# Reading an interface: a nanobody against a YCII-related domain protein

The target is the YCII-related domain-containing protein from Trebonia, possibly one domain of it. The binder is a nanobody of 113 residues, which meets its target mainly through three loops, CDR1, CDR2 and CDR3.

Target sequence: MSKFMILYRAPVSSRDQLANATPEQLEAGAAAWQAWGTKVGYALADLGAPLAHTTHVGAGAAGADGVCGFSVIEAGSADEVDTILDGHPHLQMPGASIEVLEFIPMGDL

Starting binder sequence: DVQLVESGGGLVQPGGSLRLSCAASESIQNIIVLAWYRQGPGEQRELVAVIIYDSFTSYADSVKGRFTISRDNAKNMVYLLMSNLRPEDTAVYYCNRLRQEPWGQGTQVTVSS

Structure prediction before any mutation:
Amino acid sequence: MSKFMILYRAPVSSRDQLANATPEQLEAGAAAWQAWGTKVGYALADLGAPLAHTTHVGAGAAGADGVCGFSVIEAGSADEVDTILDGHPHLQMPGASIEVLEFIPMGDL
Amino acid sequence: DVQLVESGGGLVQPGGSLRLSCAASESIQNIIVLAWYRQGPGEQRELVAVIIYDSFTSYADSVKGRFTISRDNAKNMVYLLMSNLRPEDTAVYYCNRLRQEPWGQGTQVTVSS
């Protein structure tokens, strides 16, 4: 079993999305996310949270632009990750994407 | 499942204030979304206010600026502070976690001169 960081990206920041959302939009979005979480079941290590960009430290490029949330899942293979993410509610937003990053246990480096 | 019990309703004059309470039977710490709904006479149940986690709130246009939703995870409580009440706010008020059955019995709020 491997652990994967699931980064949600979108053209509109989570802070702006939440600030401008109607109660009905928040209710529908939350319902879709809860349904996805229930469907994933035991493979869902952390449902995650919406994120907002606060600051960038360092001279390098700001790599966090467009990241608006995360989840953590456990899966045995990349094919299982693809199945878990099939039909994910985040992908219904125009311009949205999901970035999948595998955790590397420090003892394996 | 978590049971949610509403209280704090009553009869108030227009312009008055009430605080509704919602007691949960189990911890709400891991419940991401909680909301208040209301159902007026002969109407369908409508969404009034939503709180996501401890800080992100949204309100129906009809109550914006007058109602405040909050939650206290340590006490397993959700609140709706209602101010400047109007006759059209008369309804049975329910708290819920995204329209999940079963609904509580609700608490009646009546705004009448």

Every effect described here rests on an interface score from a structure prediction model, so structures and outcomes alike are computed, not measured. Whether any of these designs really binds is unknown. Residues are numbered sequentially along each chain.

The starting design has no reliable placement on the target: the model cannot settle how it sits, so no contacts can be assigned to it. Each mutant below is built from the current lead. If it ranks better it becomes the current lead; otherwise its changes are dropped. Try to answer each question before reading on.

## Trial 1: I52V, Y53W, Y59R and R99A

Three changes fall in CDR2 and one, R99A, in CDR3. None of the old residues has a contact we can trust. Could you give me your best estimate of whether I52V, Y53W, Y59R and R99A together strengthen, weaken or preserve binding to the target?

Prediction: Weakens, by this estimate. The mutant has no dependable placement either, so the contacts cannot explain the drop. The starting design stays the current lead.

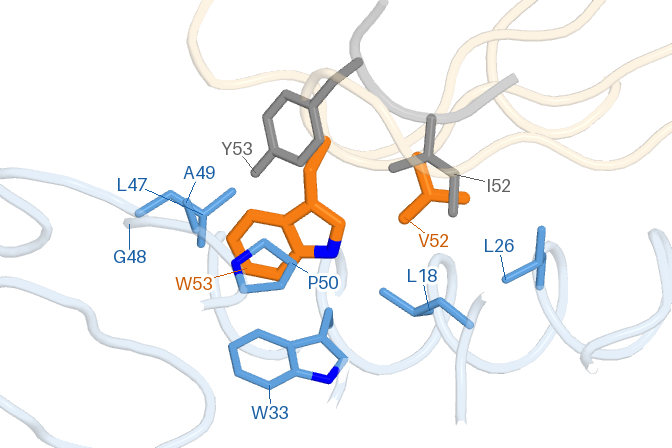
Close-up of Y53W and I52V, with the old side chains gray, the new ones orange and target residues including Leu18, Leu26, Trp33 and Pro50 blue. Here and below, any dashes link polar atoms that lie close in one sampled model; the text follows the consensus of the predictions, so the two can differ.

## Trial 2: V50I, I52N, F56H and R99Q

Again three changes are in CDR2 and one in CDR3, and again the old residues have no assignable contacts. Are V50I, I52N, F56H and R99Q harmful or helpful to the complex with the target?

Prediction: Harmful. The binder's position remains unsettled, and nothing in the model singles out one change as the cause. The starting design is still the current lead.

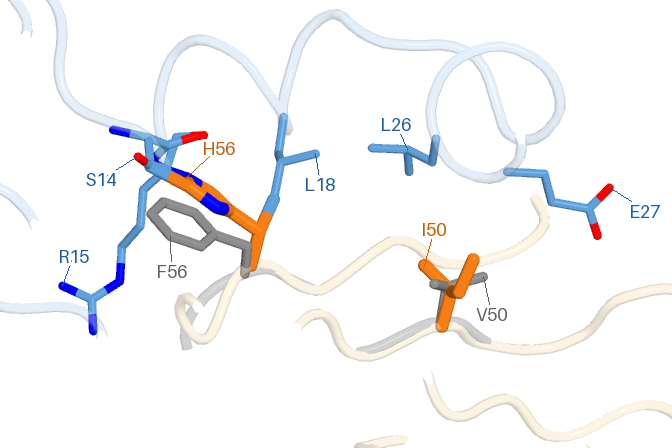
Close-up of F56H and V50I, the old binder laid onto the new pose, with target residues Ser14, Arg15, Leu18, Leu26 and Glu27.

## Trial 3: S58W

This single change is late in CDR2, where a small polar serine has no assignable contact. Relative to the current lead, is the S58W mutant a tighter or a looser binder of the target?

Prediction: Tighter. The binder now has a defined placement. Trp58 lies against the target's Leu18, Pro23 and Leu26, and its side chain hydrogen-bonds to the backbone of Ala21. A large aromatic surface probably suits this greasy patch better than serine does. S58W is carried forward.

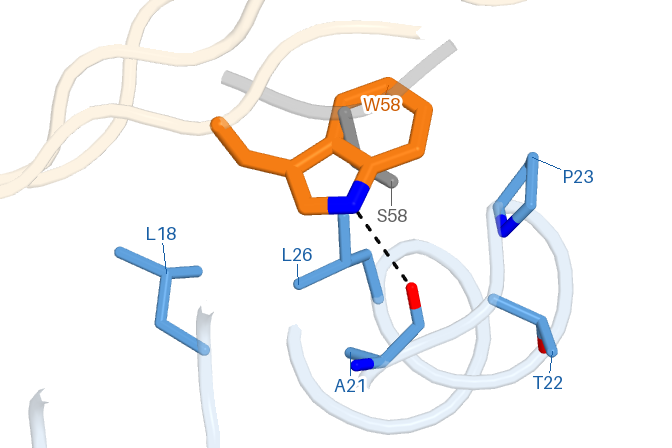
Close-up of S58W with target residues Leu18, Ala21, Thr22, Pro23 and Leu26.

## Trial 4: N30G, V33L, W58K and L98A

Asn30 and Val33, in CDR1, have no lasting contact. Trp58 holds the patch just described, and Leu98, in CDR3, rests on the target's Ala30. Could you give me your best estimate of whether N30G, V33L, W58K and L98A strengthen, weaken or preserve binding to the target?

Prediction: Strengthens, by this estimate. The binder shifts on the target. Lys58 hydrogen-bonds to the backbone of Ala19 and Ala21 while still touching Ala19, Pro23 and Leu26. Leu33 reaches Leu26 and Ala30, Ala98 meets Ala31, and the binder's Leu47 gains Glu24 and Glu27. The new placement may account for the gain, but no single change can claim it. All four are carried forward.

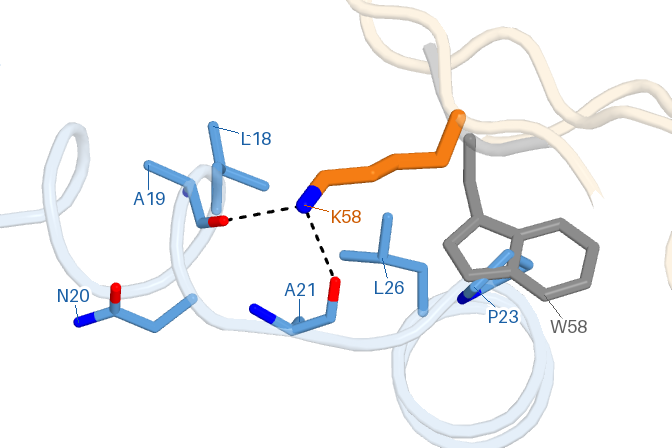
Close-up of W58K, the old binder laid onto the new pose, with target residues Leu18, Ala19, Asn20, Ala21, Pro23 and Leu26.

## Trial 5: Y53R and Q100L

Tyr53, in CDR2, touches the target's Leu18 and Pro50. Gln100, in CDR3, has no lasting contact. Are Y53R and Q100L harmful or helpful to the complex with the target?

Prediction: Helpful. Arg53 gives up the tyrosine's contacts and hydrogen-bonds to the backbone of Gly48. Leu100 still finds no steady partner. Elsewhere Ile32 gains Trp33 and a hydrogen bond from its own backbone to Gln34. The added polar contacts plausibly help, though the two changes are not separated. Both are carried forward.

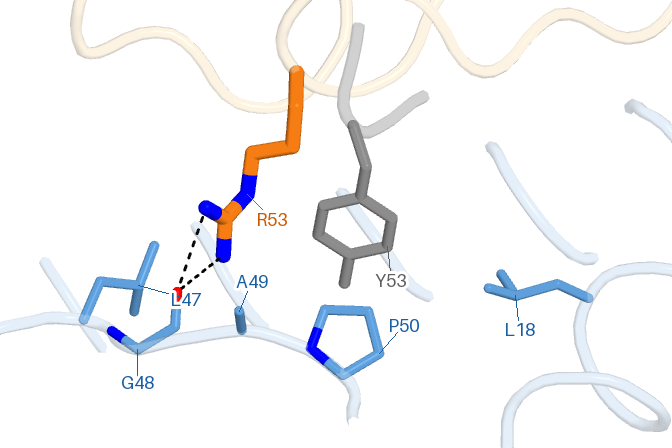
Close-up of Y53R with target residues Leu18, Leu47, Gly48, Ala49 and Pro50.

## Trial 6: F56I and R99K

Phe56, in CDR2, nestles against the target's Leu18 and Leu26. Arg99, in CDR3, forms a salt bridge with Glu27. Relative to the current lead, is the F56I and R99K mutant a tighter or a looser binder of the target?

Prediction: Looser, by a wide margin. Lys99 keeps the salt bridge, but Ile56 keeps only Leu18. The smaller side chain's loss of Leu26 is a likely contributor. The current lead stays as it was.

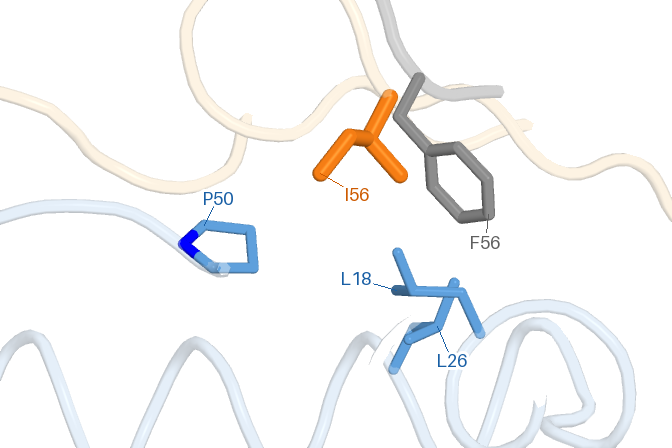
Close-up of F56I with target residues Leu18, Leu26 and Pro50.

## Trial 7: L33R, R53K, Y59F and R97S

Leu33 sits against the target's Glu27 and Ala30, and Arg53 hydrogen-bonds to the backbone of Gly48. Tyr59 only grazes Pro23, as Arg97 does Gln34. Could you give me your best estimate of whether L33R, R53K, Y59F and R97S strengthen, weaken or preserve binding to the target?

Prediction: Weakens greatly, by this estimate. The model loses its confident placement, so no new contacts can be read. Charge at position 33, where leucine had a greasy contact, is one possible cause among four changes. The current lead is unchanged.

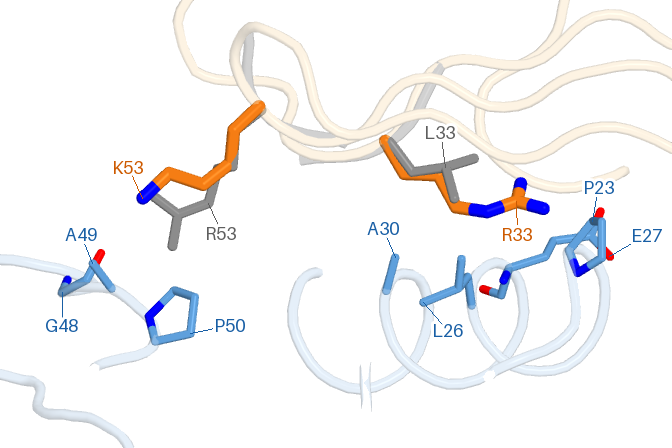
Close-up of L33R and R53K, the mutant laid onto the earlier design's pose, with target residues including Leu26, Glu27, Ala30 and Gly48.

## Trial 8: I31V, F56Q, K58R and R99W

Ile31 makes slight contact with the target's Gln34. Phe56 covers Leu18 and Leu26, Lys58 hydrogen-bonds to the backbone of Leu18, Ala19 and Ala21, and Arg99 pairs with Glu27. Are I31V, F56Q, K58R and R99W harmful or helpful to the complex with the target?

Prediction: Harmful, and strongly so. The placement dissolves again. R99W removes the positive charge that faced Glu27, which may matter, but the four changes cannot be untangled. The current lead stands.

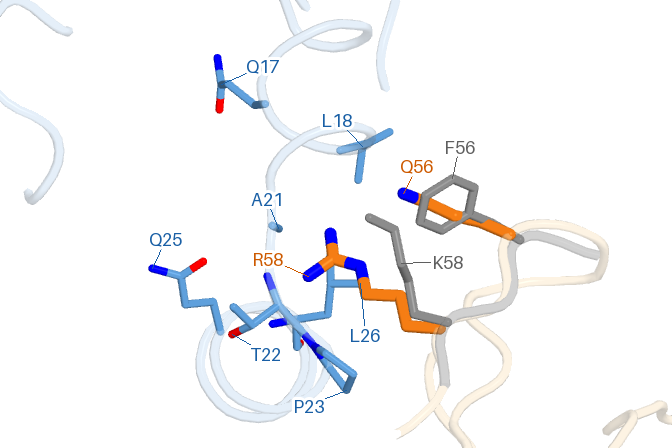
Close-up of K58R and F56Q, the mutant laid onto the earlier design's pose, with target residues including Leu18, Ala21, Pro23 and Leu26.

## Trial 9: I31W, F56Q, Y59R and R97T

Phe56 again rests on the target's Leu18 and Leu26. Ile31 and Arg97 have marginal contact with Gln34, and Tyr59 with Pro23. Relative to the current lead, is the I31W, F56Q, Y59R and R97T mutant a tighter or a looser binder of the target?

Prediction: Looser. Thr97 gains a hydrogen bond to Gln34, but Gln56 hardly meets Leu18 and misses Leu26, while Arg99 no longer lies along Glu27. A polar side chain on the leucine patch is a plausible cost. These changes are dropped.

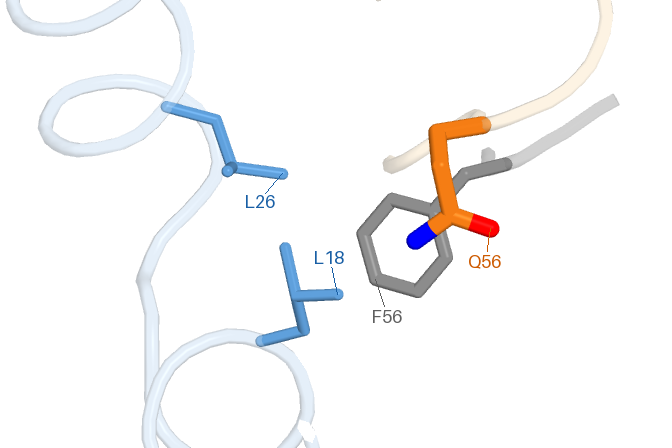
Close-up of F56Q with target residues Leu18 and Leu26.

## Trial 10: R53G and R99F

Arg53 hydrogen-bonds to the backbone of the target's Gly48, and Arg99 holds Glu27 by a salt bridge. Could you give me your best estimate of whether R53G and R99F strengthen, weaken or preserve binding to the target?

Prediction: Weakens greatly, by this estimate. No trustworthy placement survives. Neither glycine nor phenylalanine carries a charge, so the salt bridge to Glu27 cannot be kept, a likely part of the loss. The current lead remains.

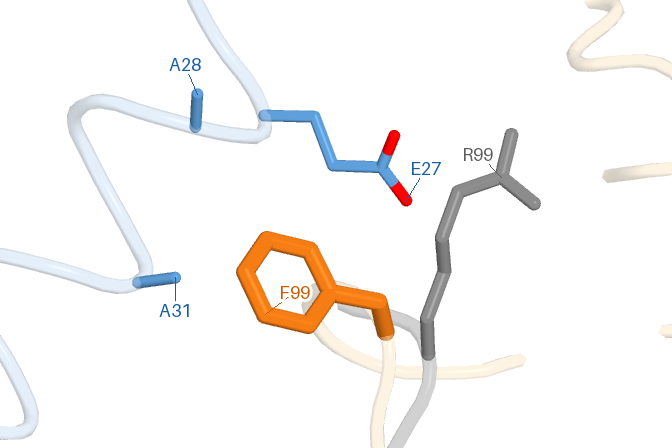
Close-up of R99F with target residues Glu27, Ala28 and Ala31.

## Trial 11: R53E and A98H

Arg53 has the same bond to Gly48's backbone, while Ala98, in CDR3, lightly meets the target's Glu27 and Ala31. Are R53E and A98H harmful or helpful to the complex with the target?

Prediction: Harmful. His98 settles more firmly on Ala31, but Glu53 has no lasting contact. Losing the bond to Gly48 may outweigh the gain at position 98. Both changes are dropped.

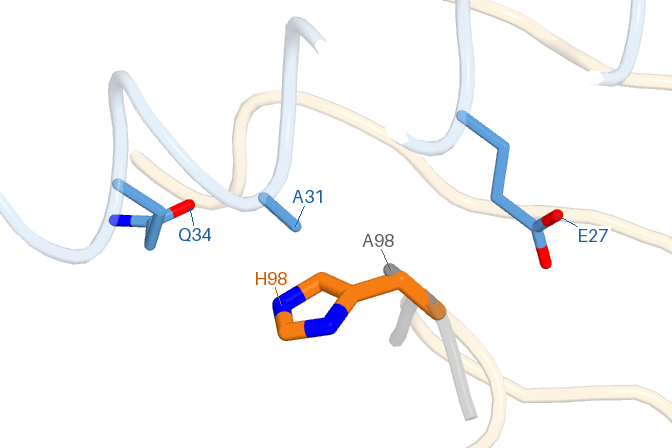
Close-up of A98H with target residues Glu27, Ala31 and Gln34.

## Trial 12: L33Y, F56Y, Y59R and R97P

Leu33 touches the target's Glu27 and Ala30, and Phe56 touches Leu18 and Leu26. Tyr59 and Arg97 are peripheral, near Pro23 and Gln34. Relative to the current lead, is the L33Y, F56Y, Y59R and R97P mutant a tighter or a looser binder of the target?

Prediction: Looser, by a wide margin. Tyr33 adds Leu26, and Tyr56 hydrogen-bonds to the backbone of Leu18 and Ala19 but loses Leu26. Meanwhile Ile32 loses Ala30, Trp33 and its bond to Gln34, which may explain much of the fall. The current lead holds.

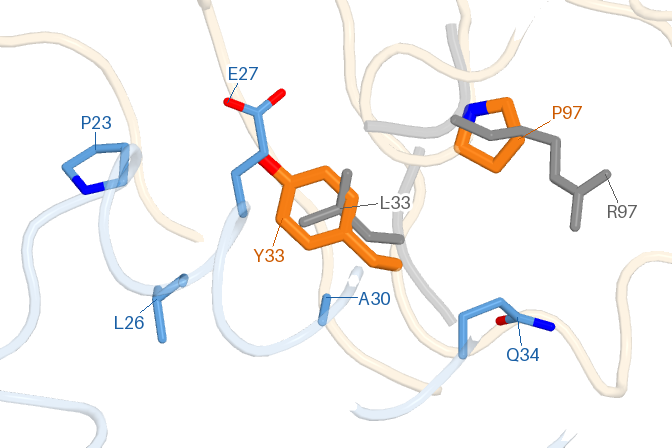
Close-up of L33Y and R97P with target residues Pro23, Leu26, Glu27, Ala30 and Gln34.

## Trial 13: D54G, S55G, R99K and E101D

Asp54 and Ser55, in CDR2, and Glu101, in CDR3, have no steady contact. Arg99 has its salt bridge with the target's Glu27. Could you give me your best estimate of whether D54G, S55G, R99K and E101D strengthen, weaken or preserve binding to the target?

Prediction: Strengthens, by this estimate. Lys99 keeps the salt bridge, as expected when one positive charge replaces another. Leu33 gains Leu26, and Ala98 and Leu100 both settle on Ala31. The contacts do not show which change brings this about. All four are carried forward.

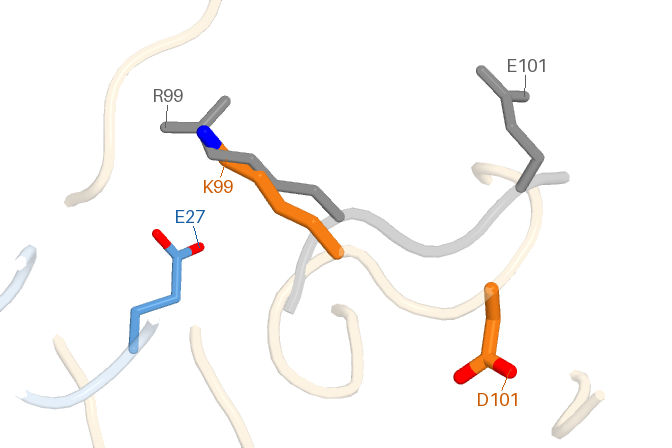
Close-up of R99K and E101D with target residue Glu27.

## Trial 14: R53Y, F56I, K58L and A98K

Arg53 touches the target's Leu47 and bonds to Gly48's backbone. Phe56 covers Leu18 and Leu26, Lys58 bonds to the backbone of Leu18, Ala19 and Ala21, and Ala98 meets Ala31. Are R53Y, F56I, K58L and A98K harmful or helpful to the complex with the target?

Prediction: Harmful, and strongly so. The placement is lost. Leucine's side chain cannot form the hydrogen bonds Lys58 made, a probable contributor alongside three other changes. The current lead stays.

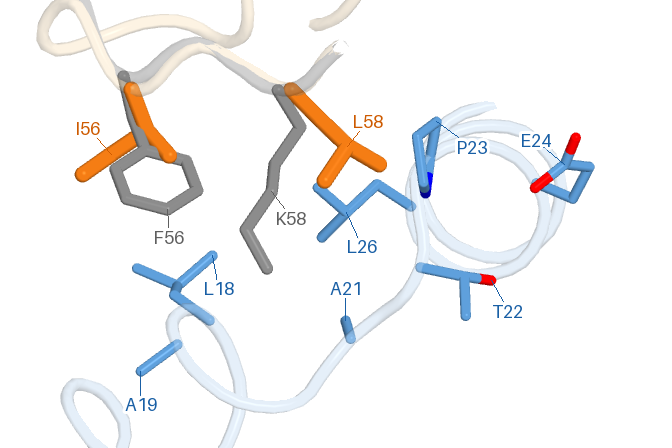
Close-up of K58L and F56I, the mutant laid onto the earlier design's pose, with target residues including Leu18, Ala19, Ala21, Pro23 and Leu26.

## Trial 15: G30R and I52D

Gly30, in CDR1, slightly touches the target's Gln34. Ile52, in CDR2, sits on Leu26. Relative to the current lead, is the G30R and I52D mutant a tighter or a looser binder of the target?

Prediction: Looser, by a wide margin. Asp52 loses Leu26 and only brushes Leu18, Arg30 finds nothing steady, and Leu33 also leaves Leu26. An acid facing a greasy leucine is a likely problem. Both changes are dropped.

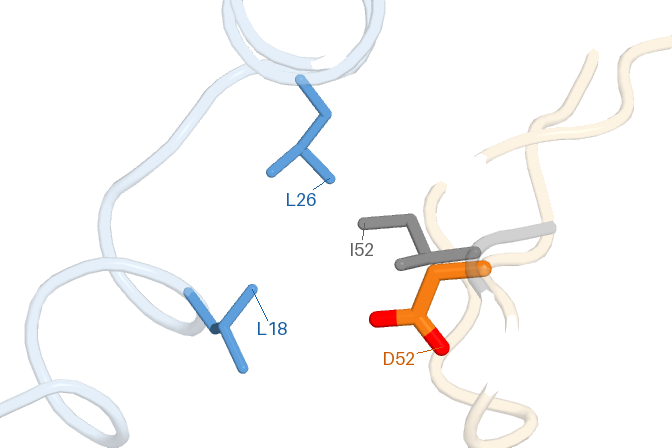
Close-up of I52D with target residues Leu18 and Leu26.

## Trial 16: I31Q and L100K

Ile31 makes faint contact with the target's Gln34, while Leu100 rests on Ala31 and Gln34. Could you give me your best estimate of whether I31Q and L100K strengthen, weaken or preserve binding to the target?

Prediction: Weakens greatly, by this estimate. Lys100 loses Ala31 and has only slight contact with Gln34 and Thr38. Lys99's salt bridge with Glu27 also disappears, along with Ile32's bond to Gln34. Swapping a greasy side chain for a charged one beside Ala31 probably hurts. The current lead is unchanged.

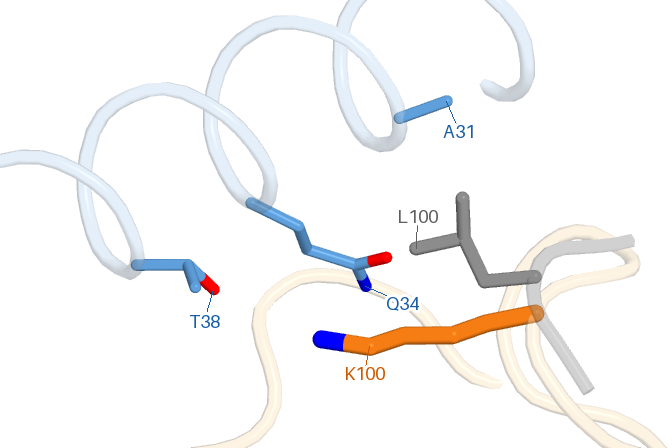
Close-up of L100K with target residues Ala31, Gln34 and Thr38.

## Trial 17: G30N, I52L, R53I and F56I

Gly30 is marginal, near the target's Gln34. Ile52 sits on Leu26, Arg53 reaches Leu47 and Gly48, and Phe56 covers Leu18 and Leu26. Are G30N, I52L, R53I and F56I harmful or helpful to the complex with the target?

Prediction: Harmful. Leu52 keeps Leu26 and Val50 gains Pro23, but Ile56 loses Leu26 and Ile53 has no steady contact. Isoleucine cannot replace Arg53's side-chain hydrogen bond, a plausible share of the loss. These changes are dropped.

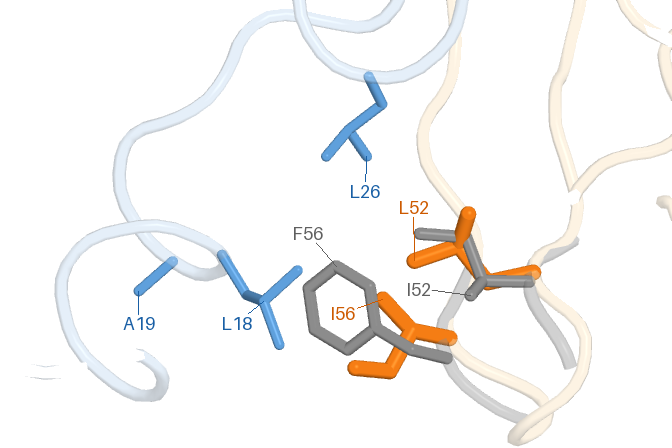
Close-up of F56I and I52L with target residues Leu18, Ala19 and Leu26.

## Trial 18: L33Q, F56M, R97K and A98S

Leu33 lies against the target's Leu26, Glu27 and Ala30, Phe56 against Leu18 and Leu26, and Ala98 against Ala31. Arg97 barely reaches Gln34. Relative to the current lead, is the L33Q, F56M, R97K and A98S mutant a tighter or a looser binder of the target?

Prediction: Looser, by a wide margin. No confident placement remains. A polar glutamine in place of Leu33 is one plausible cause, not isolated from the rest. The changes are dropped.

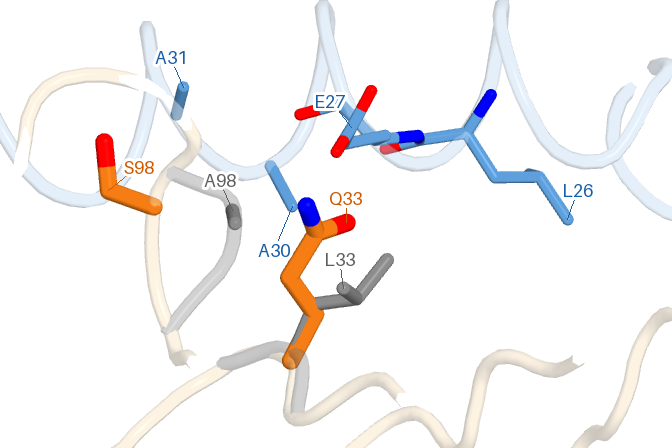
Close-up of L33Q and A98S, the mutant laid onto the earlier design's pose, with target residues Leu26, Glu27, Ala30 and Ala31.

## The best design and what this target wants

The best design overall is the mutant from Trial 13. It ranks far better than the starting design, and its predicted placement is confident.

Final binder sequence: DVQLVESGGGLVQPGGSLRLSCAASESIQGIILLAWYRQGPGEQRELVAVIIRGGFTKYADSVKGRFTISRDNAKNMVYLLMSNLRPEDTAVYYCNRAKLDPWGQGTQVTVSS

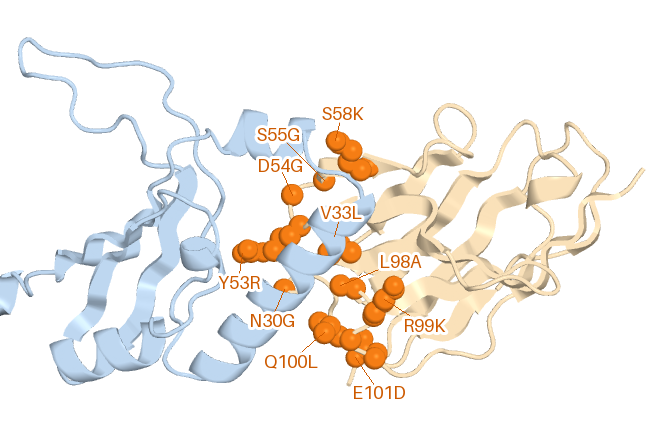
The whole final complex, target pale blue and binder pale orange, with the side chains that differ from the start as orange spheres.

The predictions favor a binder that covers the target's greasy helical surface and anchors itself at polar points around it. For the greasy part, they favor Phe56 over Leu18 and Leu26, Ile52 on Leu26, Leu33 across Leu26 and Ala30, and Leu100 beside Ala31. Every replacement tried for Phe56 sits in a losing set, though always with other changes. Acid at position 52, and charge at 33 or 100, also appear only in losing sets.

For the polar part, position 58 wants a side chain that can both touch Pro23 and Leu26 and hydrogen-bond to nearby backbone. Tryptophan does this alone, and lysine does it in the later leads. Position 53 favors arginine, reaching Gly48's backbone; Lys, Gly, Glu, Tyr and Ile all lose in its place, always in company. Position 99 wants a positive charge facing Glu27, and either arginine or lysine supplies it.

Ala98 is best left small on present evidence, since His, Lys and Ser there all come in losing sets. Ile32 deserves protection too: its contacts with Trp33 and Gln34 vanish in some of the weakest mutants. Glycines at 54 and 55 are tolerated in the best design, but their own effect is unknown.